# Mutating a minibinder against a Terrabacter nucleoside deaminase

The target is a nucleoside deaminase from Terrabacter.

Target sequence: MTVKPSAGSDSDRDMLAVALDEARAGLAEGGIPIGGALFAADGTLLGRGRNRRVQEDDPSIHGETDAFRKAGRQRSYRGTTMVTTLSPCWYCSGLIRQFGISRLVIGESRTFTGGHDWLADDAGVEVVLLDDPDCVRMMTDFIAARPDLWNEDIGVD

Starting binder sequence: SRNYRKFDKILKKFEDRYKDLEKKYPGKEDSEEFKDDLYEAMKAFFGESDKFQREVIKQEKEAKQ

In silico complex, binder last:
């Protein structure tokens, strides 16, 4: 029912580092610090991206969707890993399922939980929740500094 | 769960629309026409998914009070 944190592999943490670099770049631009990346089964980086709600004035550009579009069309997403600094929202969770991305690596789900339990339960996606303290701290600090922007993006205040 | 079933219906609409695009553009998923239609389908899916997500967050806040 609920995905539990795990240590993951060294490869998982290397992938998260790419997404975290994207999140930090977004923060420096004044955006919401959420990053993502898509990796092939052999570890090749296909695309990386970050939330651009602020930078592009577009609420549909999340770290995952930015990474997905930057990867360009893949003939198949089977065996690929999506990595994200934060649990994917329901929109991104639905896209992960629709396109058959096999694996999801999540930095943290303490500050926000989207659809990753549904992906694990109903879509057969292998979900690794790293519970990374740097990801948690970055989002916690952002939410404290910019609560109105965060609530606009995912909340209902 | 009830929320899972609600989201399955939202996703089903997008899945059906995507299948229709594949039929409309057979073997032409790299074409600009396919990409344009896909982005419109994704925009519609975003709108429904975002609304669903806000409802879920509201339910969870109320359940914890």
């Amino acid at each position: 029912m609920t995905v539990k944190p795990s240590a993951g592999s060294d490869s998982d943490r290397d992938m998260l580092a790419v997404a975290l670099d994207e999140a930090r770049a977004g923060l420096a631009e004044g955006g919401i610090p959420i990053g993502g990346a898509l990796f092939a089964a052999d570890g090749t980086l296909l695309g990386r991206g970050r939330n651009r709600r602020v930078q592009e004035d577009d609420p549909s550009i999340h770290g995952e969707t930015d990474a997905f579009r930057k990867a360009g069309r893949q003939r198949s997403y089977r065996g690929t890993t999506m990595v994200t600094t934060l649990s994917p929202c329901w929109y991104c969770s639905g896209l992960i399922r629709q396109f058959g991305i096999s694996r999801l690596v999540i930095g943290e789900s303490r500050t926000f939980t989207g659809g990753h339990d549904w992906l694990a339960d109903d879509a057969g996606v292998e979900v690794v929740l790293l519970d990374d303290p740097d990801c948690v701290r970055m989002m916690t600090d952002f939410i404290a500094a910019r609560p109105d922007l965060w609530n606009e993006d995912i909340g209902v205040d | 769960s009830r929320n899972y079933r609600k989201f399955d219906k939202i996703l089903k609409k997008f899945e059906d629309r995507y299948k229709d695009l594949e039929k409309k553009y057979p073997g032409k998923e790299d074409s600009e026409e396919f990409k344009d239609d896909l982005y419109e389908a994704m925009k519609a899916f975003f709108g429904e998914s975002d609304k669903f997500q806000r409802e879920v967050i509201k339910q969870e806040k109320e359940a914890k009070q």

All structures and outcomes here are computed predictions, and none has been checked by experiment.

## The binder's loop and first helix

What happens when the binder's Glu29 is mutated to Leu? The design ranks about the same as the start, which remains the running best. Glu29 sits in a loop, where it lies against the target's Arg73 and forms a salt bridge with it. Leucine keeps the contact but has no charge to offer, so this ion pair appears to contribute little.

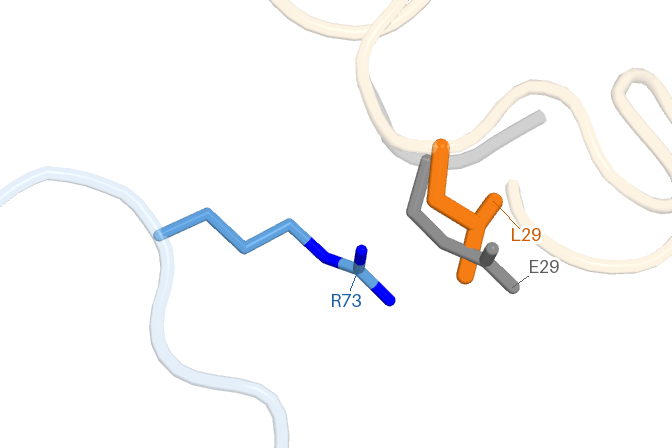
Glu29 to Leu beside the target's Arg73, with the old side chain in gray, the new one in orange and the target in blue. In every panel, a dashed line is a polar contact in that particular model; the description keeps to bonds found in a majority of the models.

Does Leu11 to His, in the binder's first helix, make a difference? Predicted binding is essentially unchanged, and the mutation is not kept. Leu11 rests on the target's Gly94, Arg97 and Trp118. Histidine touches the same residues, reaches Gln98 and hydrogen bonds to the backbone of Gly94. Burying a polar group costs it its bonds to water, which may cancel the value of the new bond.

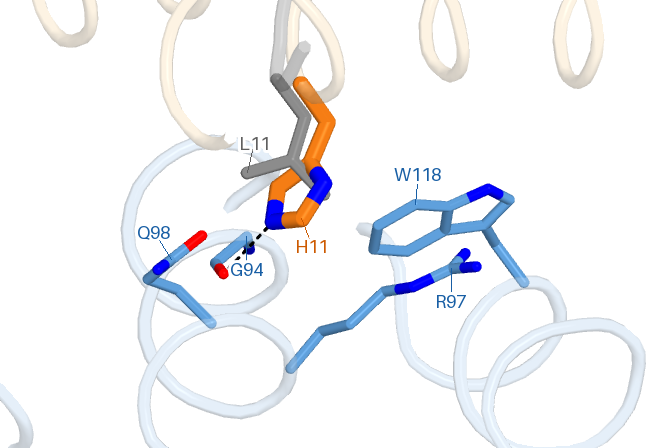
Leu11 to His, with the target's Gly94, Arg97, Gln98 and Trp118.

## The second helix and the target's loops

How does the design fare with Phe46 to Ile, in the binder's second helix? It ranks far worse, so the start stays in place. The phenylalanine ring spans the target's Pro59, Ser60 and Tyr91, whereas isoleucine touches only Tyr91. Farther away, the binder's Tyr4 loses its hydrogen bond to the backbone of the target's Trp118. A shorter, branched side chain probably cannot fill the space that the flat ring occupies beside the Pro59 loop.

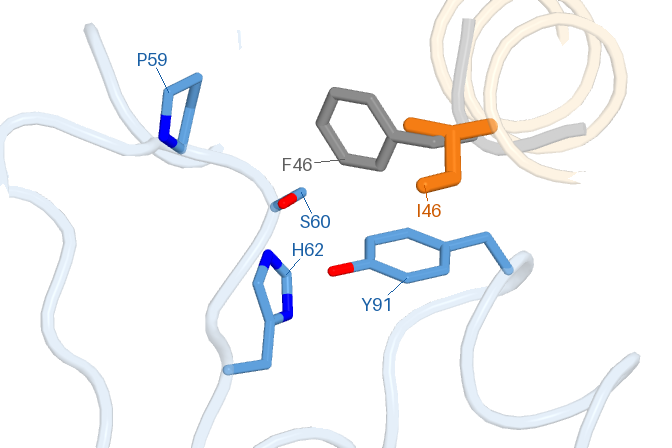
Phe46 to Ile, with the target's Pro59, Ser60, His62 and Tyr91.

What about Asp50 to Leu, one turn along the same helix? This mutation is expected to help, and the design becomes the running best. Asp50 only grazes the target's Asp153, while leucine settles against the target's Gly155. The binder's Gln53 also gains a hydrogen bond to the backbone of the target's Ile154. The benefit may come both from removing a negative charge near another and from giving this stretch of the target a nonpolar surface to lie on.

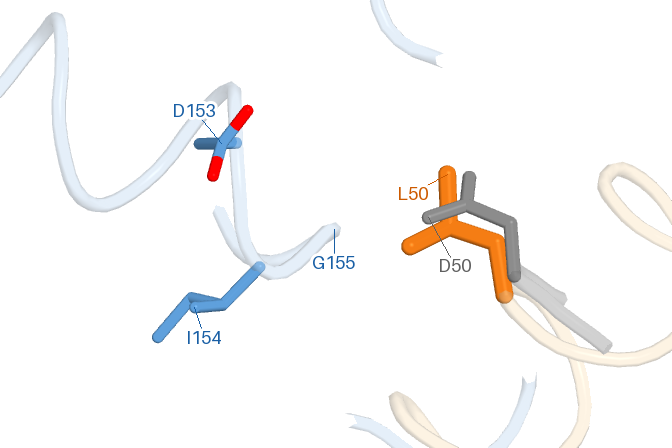
Asp50 to Leu, with the target's Asp153, Ile154 and Gly155.

With Leu50 in place, what does Phe46 to His do? The design is predicted to bind more tightly, and it takes over as the running best, carrying both Leu50 and His46. Histidine keeps the ring's contacts with the target's Pro59, Ser60 and Tyr91 and adds a hydrogen bond to the backbone of Pro59. Elsewhere, the binder's Phe14, Tyr39 and Met42 pick up contacts with the target's Phe99, Arg69 and Thr65, respectively. Taken with the isoleucine result, this suggests that the site suits a flat ring, especially one that can donate a hydrogen bond.

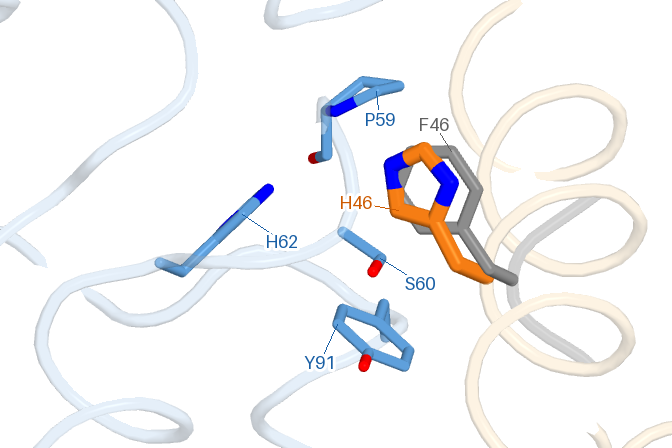
Phe46 to His, with the target's Pro59, Ser60, His62 and Tyr91.

Does Arg54 to His, farther along the second helix, alter the picture? It leaves the ranking about where it was and is not carried forward. Both side chains lie against the target's Gly155 and hydrogen bond to its backbone, and histidine also touches Val156. Arginine's length and positive charge seem dispensable here, and the added contact brings no evident gain.

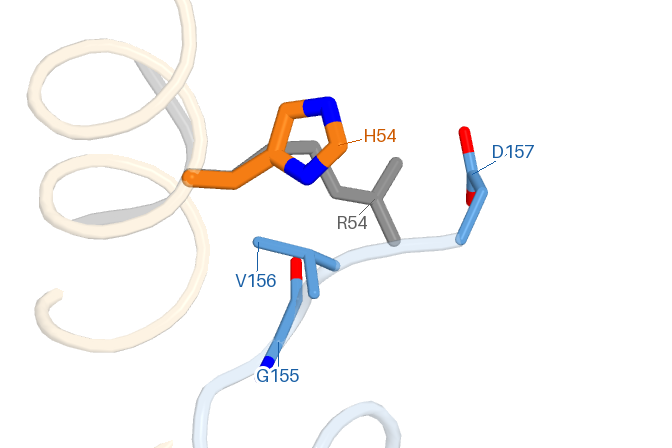
Arg54 to His, with the target's Gly155, Val156 and Asp157.

## Around the target's Arg73, Trp118 and Phe99

What does Glu29 to Leu do now that the binder carries Leu50 and His46? Again the design ranks about the same, and the running best keeps its glutamate. In this background Glu29 touches the target's Arg73 without forming a salt bridge. Leucine touches it too, while the binder's neighbouring Asp30 takes up an ion pair with the arginine. The loop appears to have interchangeable ways of meeting this residue.

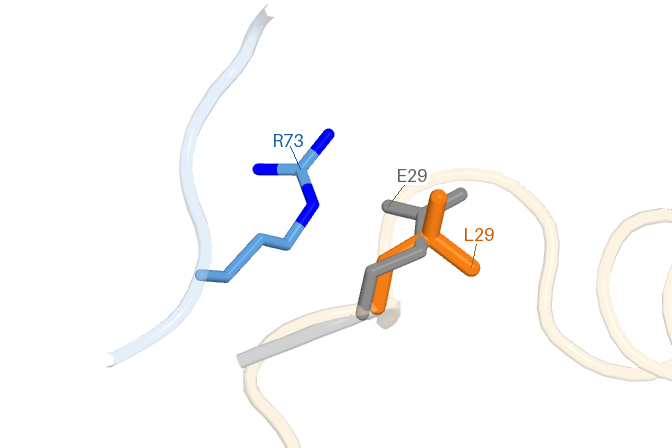
Glu29 to Leu in the Leu50 and His46 background, beside the target's Arg73.

Is Lys19 to Ala, in the binder's first helix, felt at the interface? Predicted binding hardly moves, and Lys19 stays. Neither lysine nor alanine makes a lasting contact with the target. Even so, the binder's Glu15, Tyr39 and Met42 lose their respective contacts with the target's Gln98, Arg69 and Thr65. These contacts can evidently disappear without a penalty, which is a reason for caution when using them to explain other steps.

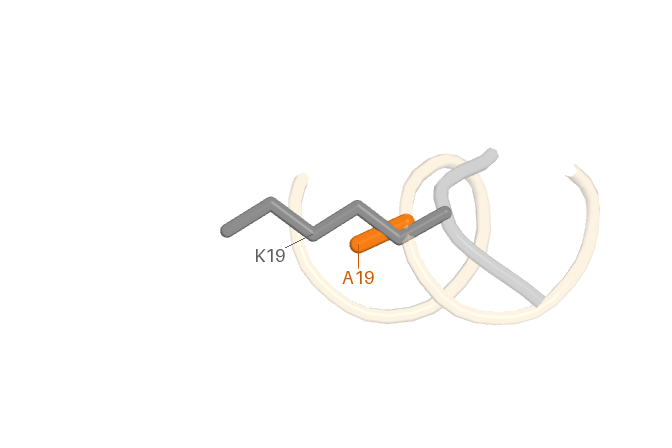
Lys19 to Ala, with no target residue near enough to be drawn.

How does the binder's Leu11 to Gln compare with the running best? The two rank about level, so leucine is retained. Glutamine covers the target's Gly94, Arg97 and Trp118 as leucine does and, like histidine, hydrogen bonds to the backbone of Gly94. Elsewhere the changes run both ways: for example, the binder's Tyr18 reaches the target's Gln98 while its Phe14 leaves the target's Phe99. All the residues tried at position 11 cover the same patch, which may matter more than their polarity.

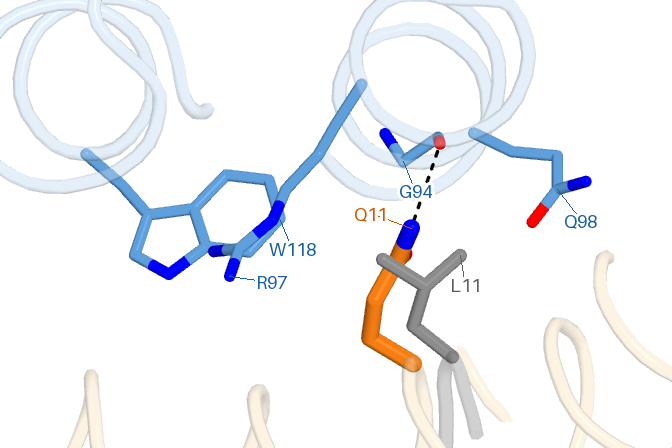
Leu11 to Gln, with the target's Gly94, Arg97, Gln98 and Trp118.

What follows from Tyr4 to Met, near the start of the binder's first helix? The mutation is expected to make little difference and is set aside. Tyr4 lies against the target's Trp90, Trp118, Asp121 and Asp122 and hydrogen bonds to Asp121. Methionine keeps only the tryptophans, and the binder's Asp8 is no longer close to the like charge of the target's Asp122. Nonpolar contact with the tryptophans may be the main job here, although relief of that repulsion could also be offsetting the lost bond.

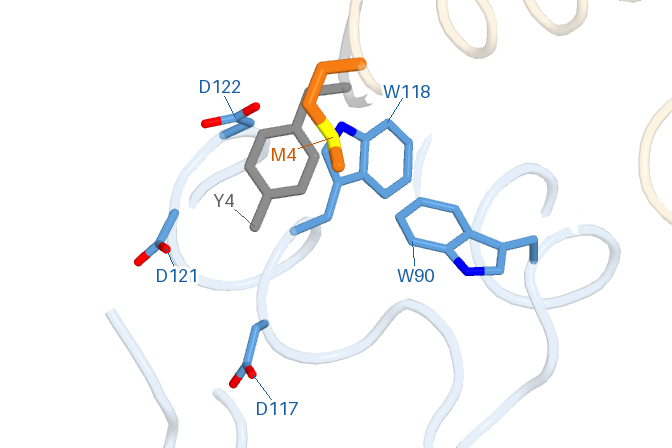
Tyr4 to Met, with the target's Trp90, Trp118, Asp121 and Asp122.

And Phe14 to Leu, in the middle of that helix? The design ranks much as before, and the running best is unchanged. Phe14 reaches the target's Leu95, Gln98 and Phe99, but the smaller leucine reaches only Gln98. Among other shifts, the binder's Leu38 comes into contact with Phe99. That may partly make up for the missing ring, which does not seem essential.

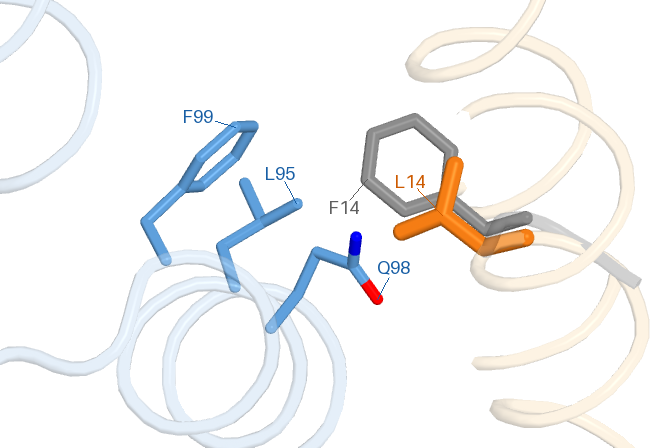
Phe14 to Leu, with the target's Leu95, Gln98 and Phe99.

## Along the target's Tyr91 helix and nearby loops

What does reversing a charge with the binder's Arg54 to Glu do? There is no clear change in predicted binding, so arginine stays. Glutamate still lies against the target's Gly155 but gives up the hydrogen bond to its backbone. With arginine, histidine and glutamate all ranking alike, neither that bond nor a particular charge appears to be needed.

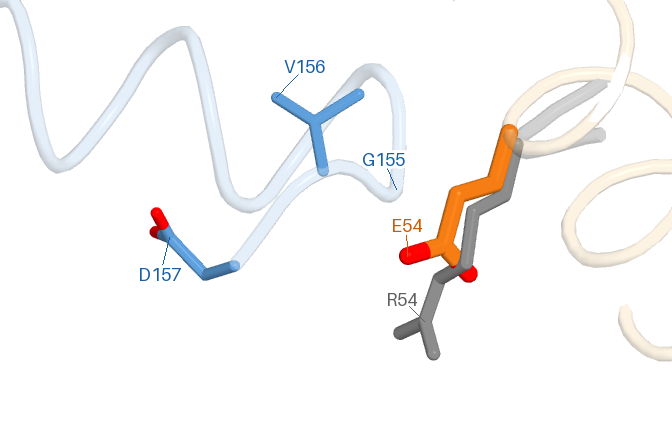
Arg54 to Glu, with the target's Gly155, Val156 and Asp157.

What is the effect of adding a hydroxyl with Phe45 to Tyr, in the binder's second helix? Predicted binding is weaker, and the mutation is dropped. Phe45 sits against the target's Tyr91, Gly94 and Leu95. Tyrosine hydrogen bonds to the backbone of Tyr91 and still touches Tyr91 and Leu95, but it loses Gly94, and several contacts shift elsewhere. Glycine has no side chain, so it lets a ring come close to its helix. The hydroxyl probably disturbs that snug fit by more than the new bond repays.

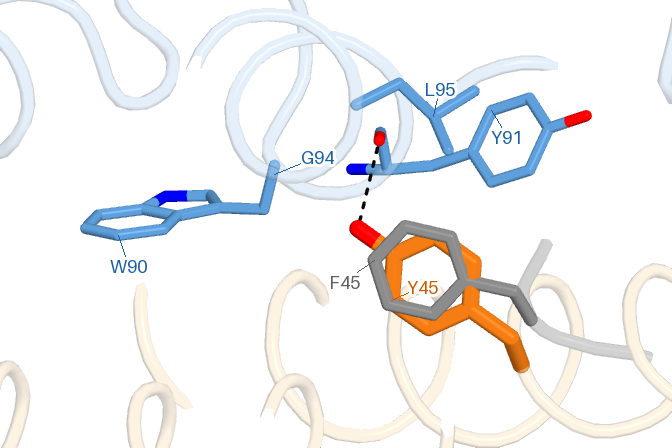
Phe45 to Tyr, with the target's Trp90, Tyr91, Gly94 and Leu95.

Does Lys43 to Arg, a charge-preserving mutation in the same helix, matter? It ranks on a par with the running best, which keeps lysine. Lys43 forms a salt bridge with the target's Asp58, whereas arginine merely brushes the target's Ser60. As with Glu29, an ion pair goes at no apparent cost, perhaps because water competes well for the charged groups.

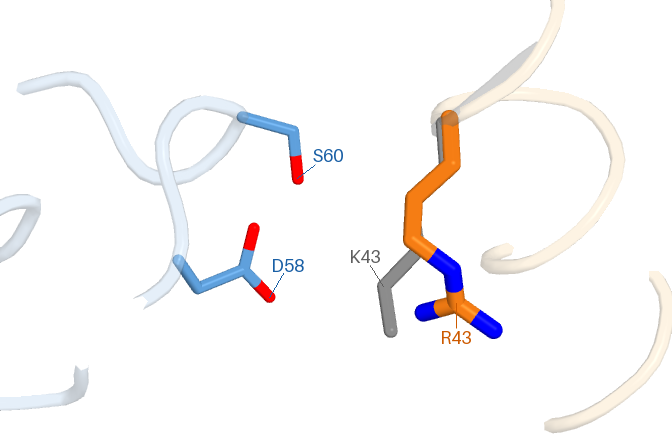
Lys43 to Arg, with the target's Asp58 and Ser60.

Back on the binder's first helix, how does Glu15 to Leu turn out? The mutation is expected to hurt, so Glu15 is retained. Both side chains touch the target's Gln98. The binder's Tyr39 trades its contact with the target's Arg69 for a hydrogen bond to Asp58, and the binder's Phe14 and Met42 slip off the target's Phe99 and Thr65. Similar losses occur in steps that leave the ranking unchanged, so the contacts do not explain this result.

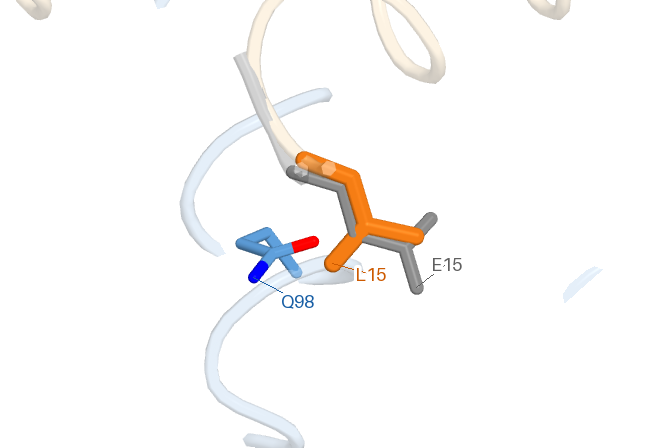
Glu15 to Leu, beside the target's Gln98.

What comes of Gln53 to Arg, in the binder's second helix? The design is predicted to bind more weakly and does not replace the running best. Gln53 lies against the target's Trp90 and Phe112 and hydrogen bonds to the backbones of both Trp90 and Ile154. Arginine holds on to Phe112 and Ile154 but loses Trp90 entirely, and the binder's Ile57 comes away from the target's Val156. Glutamine's amide can both donate and accept hydrogen bonds, while arginine's longer, charged side chain only donates. That may be why glutamine is the better bridge between these parts of the target.

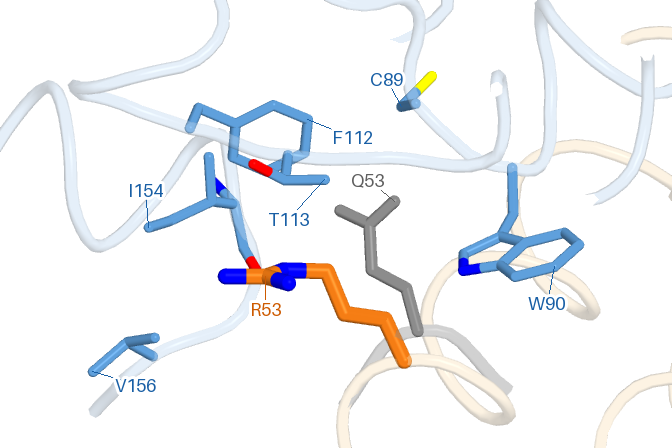
Gln53 to Arg, with the target's Trp90, Phe112, Ile154 and Val156.

How does Tyr39 to His, earlier in that helix, compare? The ranking holds steady, and tyrosine is kept. Tyr39 rests on the target's Arg69, while histidine instead hydrogen bonds to the target's Asp58. The binder's Lys43 loses its salt bridge with that aspartate, and the binder's Met42 loses contact with the target's Leu95. This looks like a roughly even exchange of interactions.

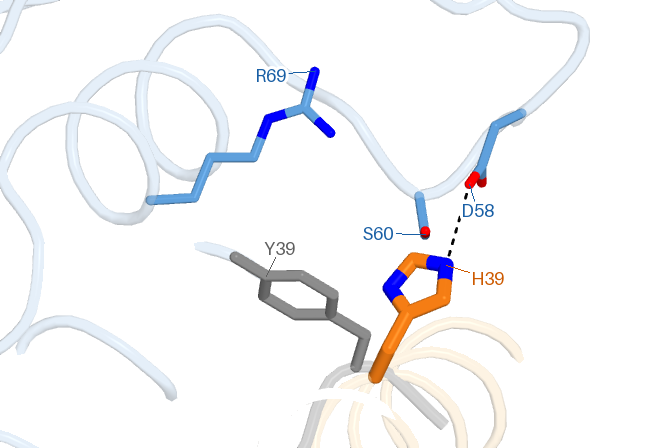
Tyr39 to His, with the target's Asp58, Ser60 and Arg69.

What happens with the binder's His46 to Ile? Predicted binding is far weaker, so histidine remains. Isoleucine touches the target's Ser60 and Tyr91 but neither contacts Pro59 nor bonds to its backbone. On the first helix, the binder's Phe14 loses the target's Leu95 and Phe99, and the binder's Tyr18 also loses Phe99. Isoleucine misses Pro59 in both backgrounds, which supports the inference that this position needs a ring's reach and shape.

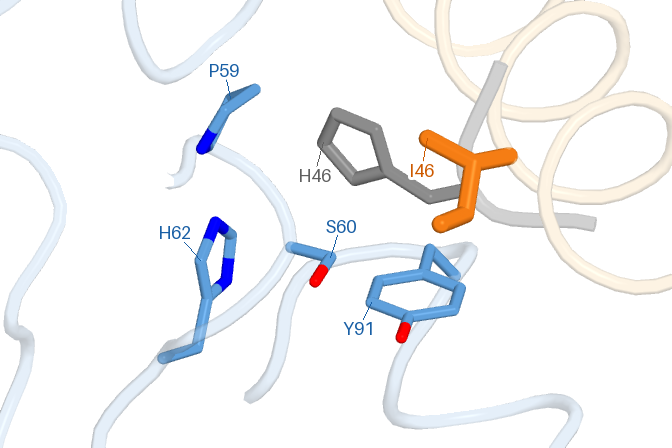
His46 to Ile, with the target's Pro59, Ser60, His62 and Tyr91.

What about Phe45 to Thr, at the neighbouring binder position? The design ranks far worse, and Phe45 is kept. Threonine touches the target's Tyr91 but falls short of Gly94 and Leu95. Among changes on the first helix, the binder's Phe14 also leaves Leu95. A small polar side chain probably leaves this nonpolar patch uncovered. Both tyrosine and threonine lose Gly94, suggesting that the site is particular about size as well as polarity.

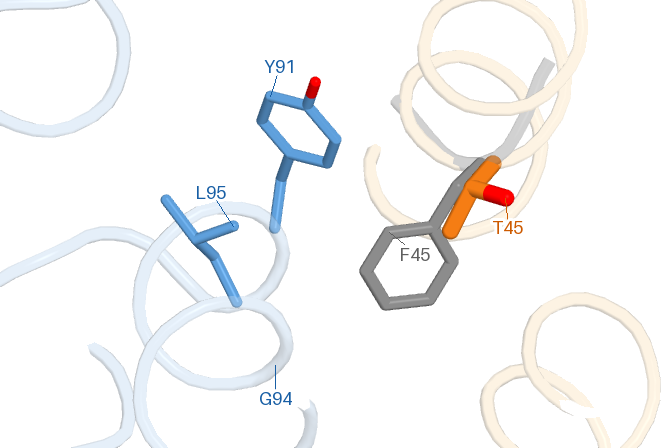
Phe45 to Thr, with the target's Tyr91, Gly94 and Leu95.

## What this target wants from a binder

The best design overall carries Asp50 to Leu and Phe46 to His. It ranks better than the start, and its interface is predicted with confidence.

Final binder sequence: SRNYRKFDKILKKFEDRYKDLEKKYPGKEDSEEFKDDLYEAMKAFHGESLKFQREVIKQEKEAKQ

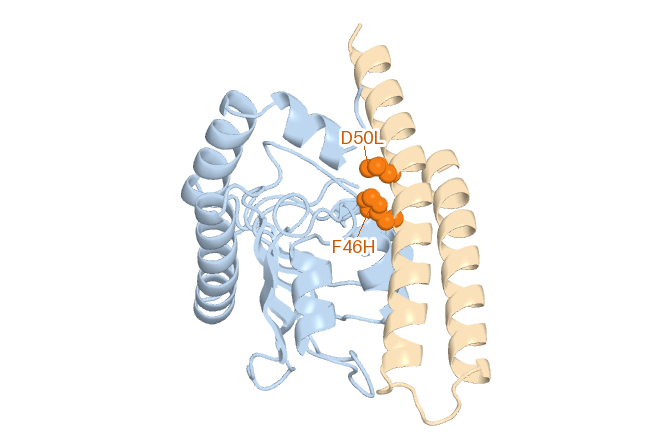
The final complex, with the target in pale blue, the binder in pale orange and the side chains that differ from the start as orange spheres.

The predictions place the most demanding positions on the binder's second helix. They favor phenylalanine at 45, against the target's Tyr91, Gly94 and Leu95, and a flat ring at 46, preferably histidine bonding to the backbone of the target's Pro59. At 50 they favor nonpolar leucine over aspartate, beside the target's Ile154 and Gly155. At 53 they favor glutamine, linking the backbones of the target's Trp90 and Ile154.

The first helix covers the target's surface from Trp90 and Trp118 across to Phe99 and appears more forgiving. Binder positions 4, 11 and 14 accept the medium to large side chains tried, although glutamate is preferred to leucine at 15 for reasons that remain unclear. The mutations tried at 19, 29, 39, 43 and 54 make little predicted difference.

The predictions argue against isoleucine at 46, tyrosine or threonine at 45, arginine at 53 and leucine at 15. They give little reason to chase salt bridges for their own sake, and they favor a new hydrogen bond where, as with His46, the side chain also preserves the close fit around it.